Researcher: The target is a DUF1748-domain-containing protein from Agaricomycetes incertae sedis, and the site is a largely helical surface with both hydrophobic and charged residues.

The target sequence is: MLGTLIHWGIDAVLLSAFLAGIRRTTGLTPKLSDVPNKDVRQLLRSYLEFGEYIFDFAVVIFGRSTSFERRS

The starting binder, a nanobody, is: QVQLQESGGGLVQPGGSLRLSCAASGSIDDYPLLGWYRQAPGKQRELVAAIDTEGEGSYADSVKGRFTISRDNAKNTVYLQMNSLKPEDTAVYYCTALDLPGPRLYWGQGTQVTVSS

The predicted pose of the binder on its target:
Amino acid sequence: MLGTLIHWGIDAVLLSAFLAGIRRTTGLTPKLSDVPNKDVRQLLRSYLEFGEYIFDFAVVIFGRSTSFERRS
Amino acid sequence: QVQLQESGGGLVQPGGSLRLSCAASGSIDDYPLLGWYRQAPGKQRELVAAIDTEGEGSYADSVKGRFTISRDNAKNTVYLQMNSLKPEDTAVYYCTALDLPGPRLYWGQGTQVTVSS
């Protein structure tokens, strides 16, 4: 049971970072104006913003790793 | 919740050095990743350095070999040693703490670093 909660948390972080990647490469981001509840809308905006931060840290951390290379 | 206060910014000539400090109001051991962002006027923010709980630093390519991030858990302080500074390093530097259970990123008010001849 504890492992299941960790899995959901990891998936949530990965999804948010993936959406950040979509926005950075295509400009496409979830349409929050379709969400009628403003508290839920703000929570989703914060979740997406957190993905941008996770993406930033991932790029810097992976840039140190010998398992990754930069491609031009 | 943690509050972060940066210090050590200022005006420096190209090739000079500065050491930024970030004092935390609570234990920095609680955050899996600590880091420094910078933002120049009219540019997007950039994460330039990150440090984990084991003290391992990671750096953006733009600053590798010139900047060193470190931490002192006893003082709840994170440092950024900036050497061989270039005019391109001119920005406001923000200390940050990544809180995964939150989830949220905490950051301070920033300290100005200006590299100009």
């Amino acid at each position: 049971m504890l492992g299941t909660l960790i899995h959901w948390g990891i998936d949530a972080v990965l999804l948010s970072a993936f959406l950040a990647g979509i926005r950075r490469t295509t400009g496409l981001t979830p349409k929050l104006s379709d969400v009628p509840n403003k508290d839920v809308r703000q929570l989703l905006r914060s979740y997406l913003e957190f993905g941008e931060y996770i993406f930033d840290f991932a790029v810097v951390i992976f840039g140190r790793s010998t398992s990754f290379e930069r491609r031009s | 919740q943690v509050q972060l206060q940066e210090s050590g910014g200022g005006l420096v000539q190209p090739g000079g050095s500065l050491r930024l400090s970030c004092a935390a109001s609570g234990s920095i051991d609680d955050y899996p990743l600590l880091g420094w962002y910078r933002q120049a006027p009219g540019k997007q923010r950039e994460l330039v350095a990150a440090i984990d709980t084991e003290g391992e630093g990671s750096y953006a390519d733009s600053v590798k070999g010139r900047f060193t991030i470190s931490r002192d858990n006893a003082k709840n302080t994170v440092y950024l040693q900036m050497n061989s500074l270039k005019p391109e390093d001119t920005a406001v530097y923000y200390c940050t703490a990544l809180d995964l259970p939150g989830p949220r990123l905490y950051w301070g008010q920033g300290t100005q670093v200006t590299v100009s001849s």

Modeller: All structures and binding outcomes here are computed rather than measured. Numbering is sequential along each chain, not an antibody scheme.

At the start, binder L33, L47, A50, L98, L100, P103 and L105 cover a hydrophobic strip around target F50 and F57. Polar contacts reach target D56, R64 and R70.

Researcher: Consider L105R, in the binder's CDR3 loop. Does it raise, lower or preserve binding?

Modeller: It lowers predicted binding sharply. The leucine rests against target Y53 and F57, while the mutant has no reliable pose. A long, charged side chain probably fits poorly against those rings, so L105 stays.

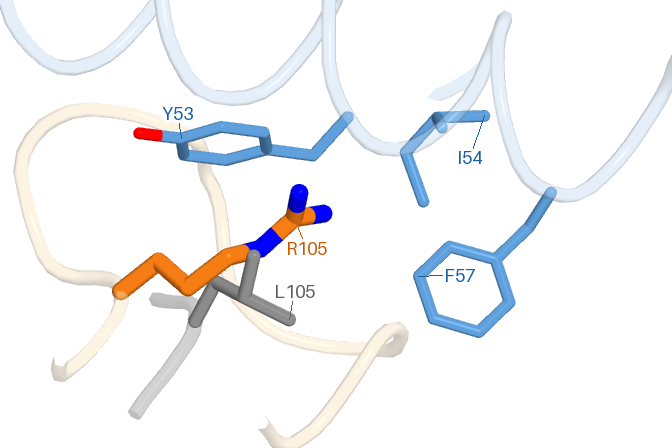
L105R laid onto the earlier pose, with the old side chain gray, the new one orange, and target Y53, I54 and F57 blue. Only one of the repeated predictions is pictured each time, with dashes for its possible hydrogen bonds; only those that persist from model to model count as bonds in the text.

Researcher: Relative to the running best, is P103W, also in CDR3, a tighter or a looser binder?

Modeller: Tighter, by prediction, and it becomes the running best. Proline meets only target F50. Tryptophan keeps that contact and adds A12, V13 and Y47, so the larger ring appears to cover hydrophobic surface that proline cannot reach.

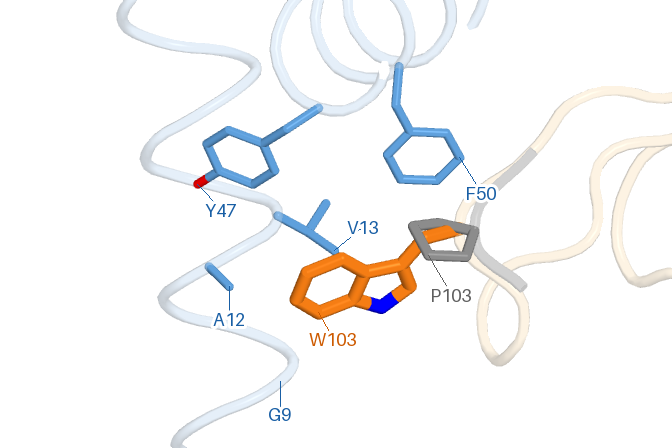
P103W with target G9, A12, V13, Y47 and F50.

Researcher: Suppose T96D goes in at the base of CDR3. What happens to binding?

Modeller: Predicted binding falls steeply, so T96 stays. Threonine only grazes target F57, yet aspartate leaves no dependable pose. The likely cost is a charge shielded from water beside an aromatic ring.

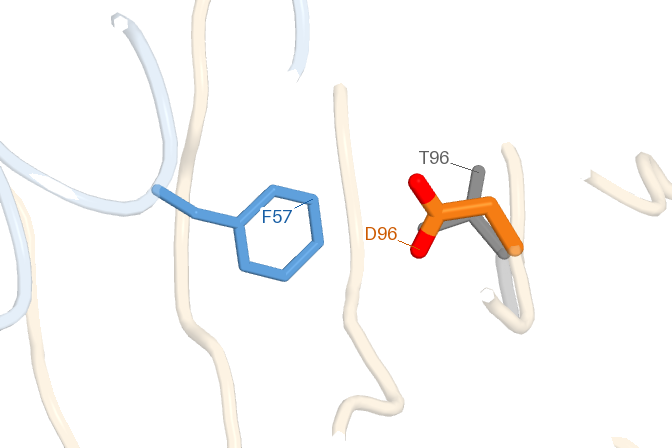
T96D laid onto the earlier pose, with target F57.

Researcher: Take Y59W, in CDR2. Does binding rise, fall or hold?

Modeller: It is predicted to rise, and the swap is carried forward. Tyrosine just brushes target V60, whereas tryptophan lies against target R64 and hydrogen-bonds to it through its own backbone.

Elsewhere, binder E56 loses its salt bridge to target R64, binder S58 its contact with I61, and binder K64 its hydrogen bond to the G63 backbone. A broad ring against the arginine seems to outweigh those losses.

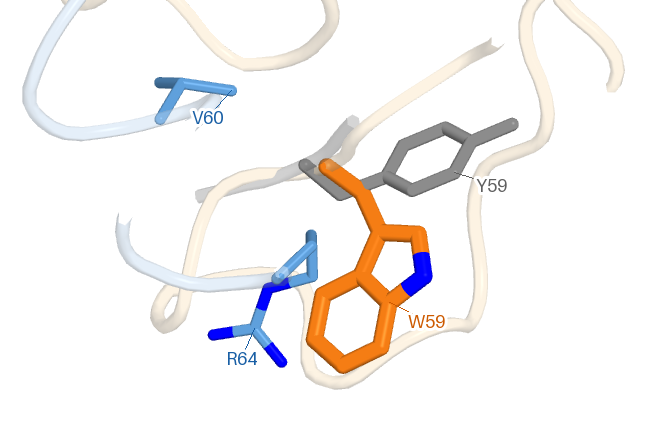
Y59W with target V60 and R64.

Researcher: Is the G35R mutant, in CDR1, tighter or looser than the running best?

Modeller: Much looser in the prediction, so glycine stays. It sits at the edge of contact with target F57, and with arginine no convincing complex emerges. There is probably no room for a large, charged side chain.

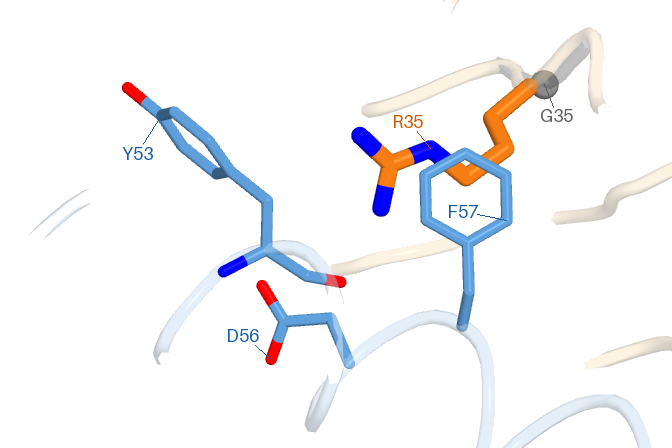
G35R laid onto the earlier pose, with target Y53, D56 and F57.

Researcher: What happens with R104M, in CDR3?

Modeller: Computed binding stays about the same, and the swap is not kept. Both side chains only skim target F50, which may explain the indifference. Binder W103 gains a contact with target G9, without evident benefit.

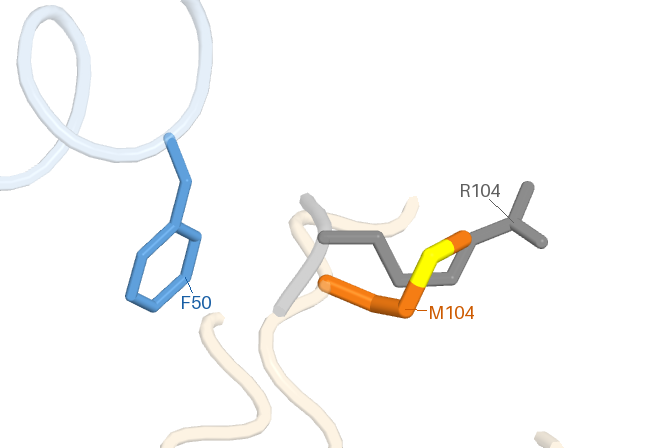
R104M with target F50.

Researcher: Consider S58W, in CDR2. Does it raise, lower or preserve binding?

Modeller: It greatly lowers predicted binding, so S58 remains. Serine fits against target V60 and R64, while the mutant cannot be placed with confidence. Tryptophan suits the neighbouring position, but this one seems too cramped for it.

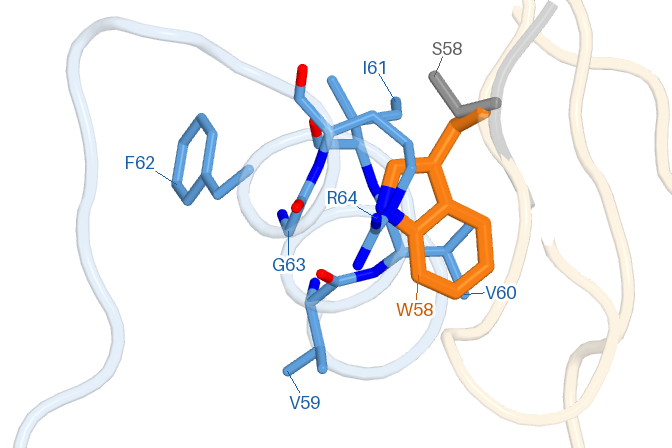
S58W laid onto the earlier pose, with target V59 through R64.

Researcher: Does L100D, in CDR3, make a tighter or a looser binder?

Modeller: A far looser one, as modelled, and leucine is retained. It leans on target F50, whereas aspartate gives no reliable pose. A carboxylate is presumably a poor partner for that nonpolar ring.

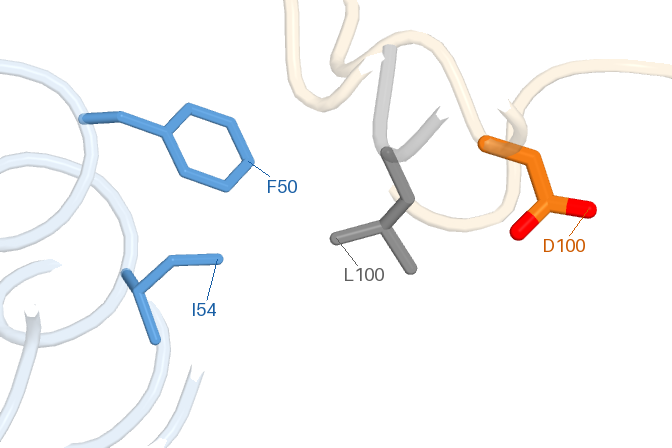
L100D laid onto the earlier pose, with target F50 and I54.

Researcher: What if L105I is introduced in CDR3?

Modeller: Predicted binding decreases, so leucine stays. Isoleucine keeps the contact with target Y53 but misses F57, and binder L33 loses target I61. Hydrophobicity alone seems insufficient: leucine branches farther from the backbone, which may let it span both rings.

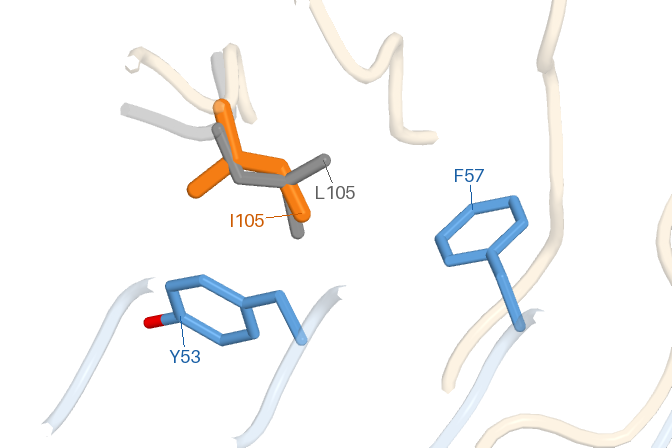
L105I with target Y53 and F57.

Researcher: Take L98I, also in CDR3. Does binding rise, fall or hold?

Modeller: It is predicted to fall a long way, and the swap is dropped. Isoleucine keeps leucine's contacts with target F50 and I54 and adds F57, while binder Y37 gains target Y53. However, binder L105 loses F57 and binder L33 loses I61. The altered branching may unsettle neighbouring packing, though the contacts don't clearly explain so large a loss.

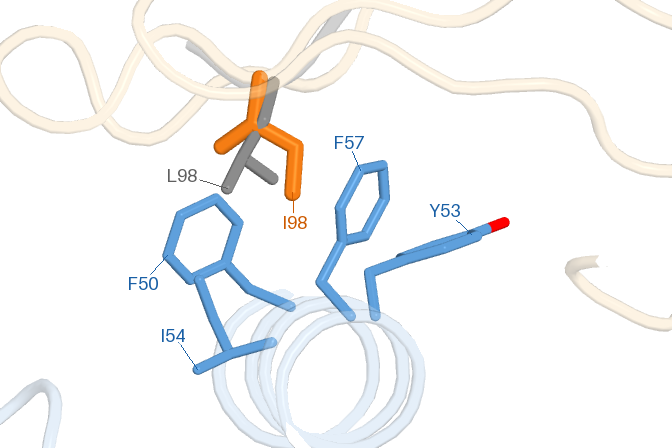
L98I with target F50, Y53, I54 and F57.

Researcher: Relative to the running best, is W59Q, in CDR2, tighter or looser?

Modeller: Looser, by prediction, so W59 stays. Glutamine makes only glancing contact with target V60 and R64, losing both the packing and the backbone hydrogen bond to R64. That suggests the tryptophan ring also helps position the backbone.

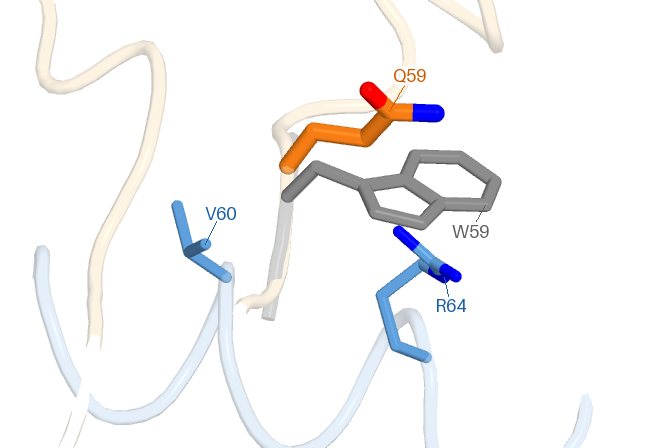
W59Q with target V60 and R64.

Researcher: Suppose W103Y goes into CDR3. What happens to binding?

Modeller: Predicted binding increases, making this mutant the running best. Tyrosine keeps tryptophan's contacts with target A12, V13, Y47 and F50 and adds a hydrogen bond to the backbone of target G9, although binder L100 slips off F50. The gain plausibly comes from combining an aromatic ring with a well-placed hydroxyl.

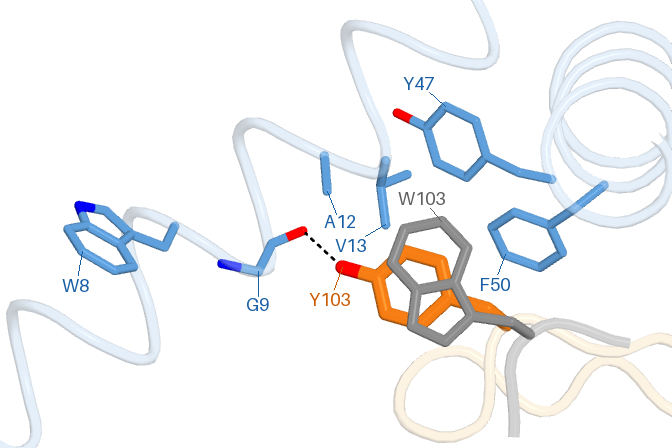
W103Y with target W8, G9, A12, V13, Y47 and F50.

Researcher: Consider L33T, in CDR1. Does it raise, lower or preserve binding?

Modeller: It lowers computed binding substantially, so L33 remains. Leucine bridges target F57 and I61, while threonine reaches only F57. The shorter, more polar side chain probably leaves part of the hydrophobic strip uncovered.

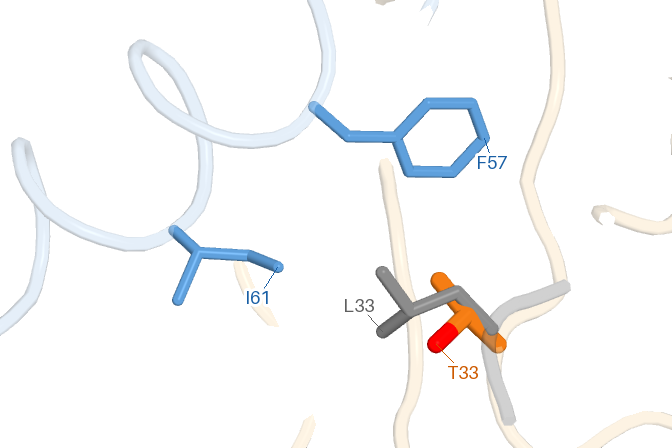
L33T with target F57 and I61.

Researcher: Is E54S, in CDR2, tighter or looser than the running best?

Modeller: Neither; predicted affinity is about level, and the running best is unchanged. Neither glutamate nor serine makes a lasting contact with the target, so removing this charge appears to matter little.

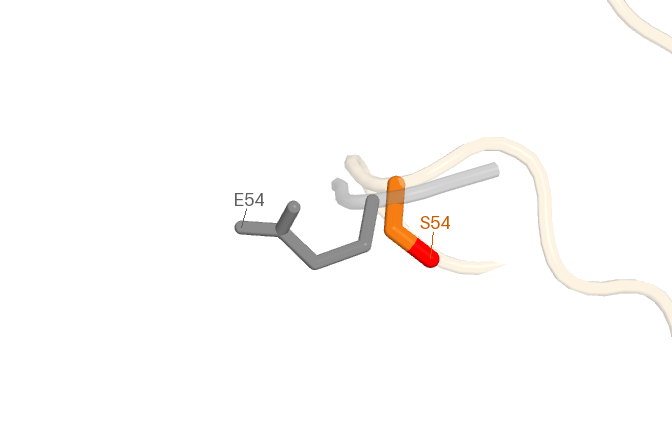
E54S, with no target residue close enough to be drawn.

Researcher: What happens with L34G, in CDR1?

Modeller: Modelled binding drops heavily, so leucine stays. Both residues hardly meet target F57, but other contacts shift. Binder L98 trades target I54 for F57, binder L100 picks up F50 and I54, and binder Y103 loses Y47. Those shifts don't readily explain the drop. The leucine may support the nanobody's own fold, which glycine could loosen.

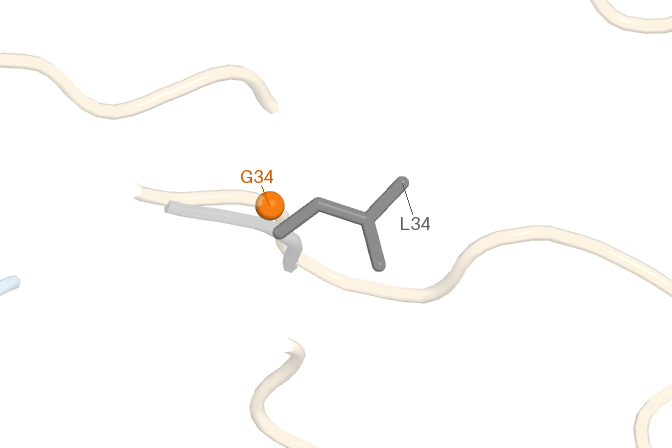
L34G, with no target residue near enough to be shown.

Researcher: Take W59Y, restoring the original CDR2 residue. Does binding rise, fall or hold?

Modeller: It is predicted to fall, so tryptophan is kept. Tyrosine merely brushes target V60, giving up the packing and backbone hydrogen bond to target R64. Binder E56 regains its salt bridge to R64 as binder D61 loses its own, and binder R45 gains packing and a hydrogen bond with target Y53. These gains apparently cannot replace the tryptophan's contacts.

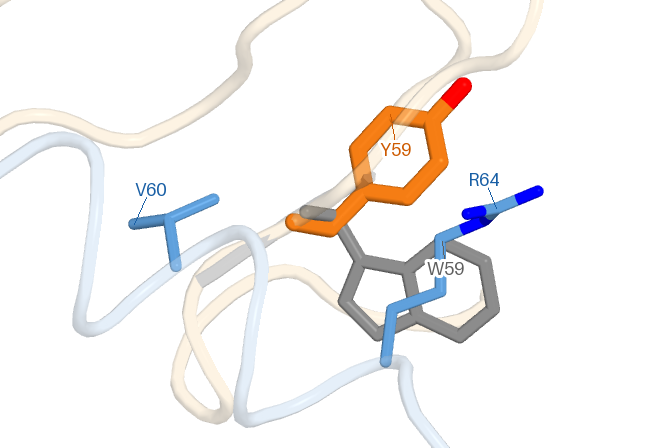
W59Y with target V60 and R64.

Researcher: Is L98D, in CDR3, a tighter or a looser binder?

Modeller: Far looser, by prediction, and L98 stays. Leucine nestles against target F50 and I54, while aspartate yields no trustworthy pose. It probably both removes hydrophobic packing and buries a charge.

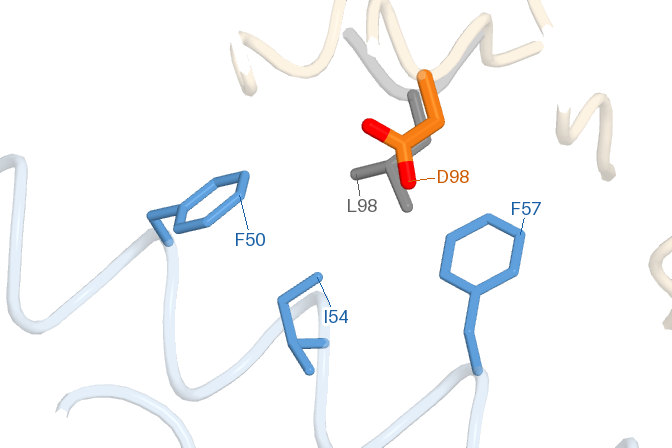
L98D laid onto the earlier pose, with target F50, I54 and F57.

Researcher: Which design is best overall?

Modeller: The one carrying Y59W and P103Y relative to the start. Its predicted binding is far better than the starting nanobody's, with moderate confidence in the modelled interface.

Its sequence is: QVQLQESGGGLVQPGGSLRLSCAASGSIDDYPLLGWYRQAPGKQRELVAAIDTEGEGSWADSVKGRFTISRDNAKNTVYLQMNSLKPEDTAVYYCTALDLPGYRLYWGQGTQVTVSS

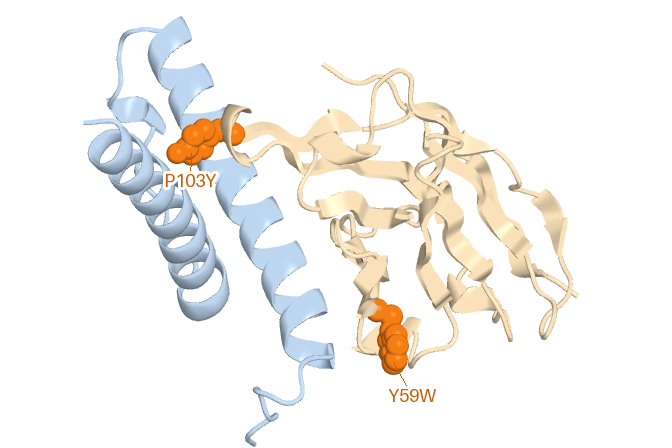
The whole final complex, with the target pale blue, the binder pale orange, and the Y59W and P103Y side chains as orange spheres.

Researcher: What does this target want from a binder?

Modeller: The predictions favor a closely fitted hydrophobic surface over target F50, Y53, I54, F57 and I61. Binder leucines 33, 98 and 105 supply much of it, and even isoleucine is a poorer fit at 98 and 105.

They also favor an aromatic residue at each end. At binder 103, tyrosine covers target A12, V13, Y47 and F50 and hydrogen-bonds to the G9 backbone. At binder 59, tryptophan lies against target R64.

The modelled interface further includes packing by binder L47, A50 and W107, a hydrogen bond from binder Y37 to target D56, and salt bridges from binder D61 to target R64 and R70, though no swap tests those positions.

The predictions argue against charge beside the hydrophobic strip at binder 35, 96, 98, 100 and 105, against bulk at 58 and probably 35, and against removing the side chain of L34. Binder 54 and 104 tolerate the swaps tried, with no predicted gain.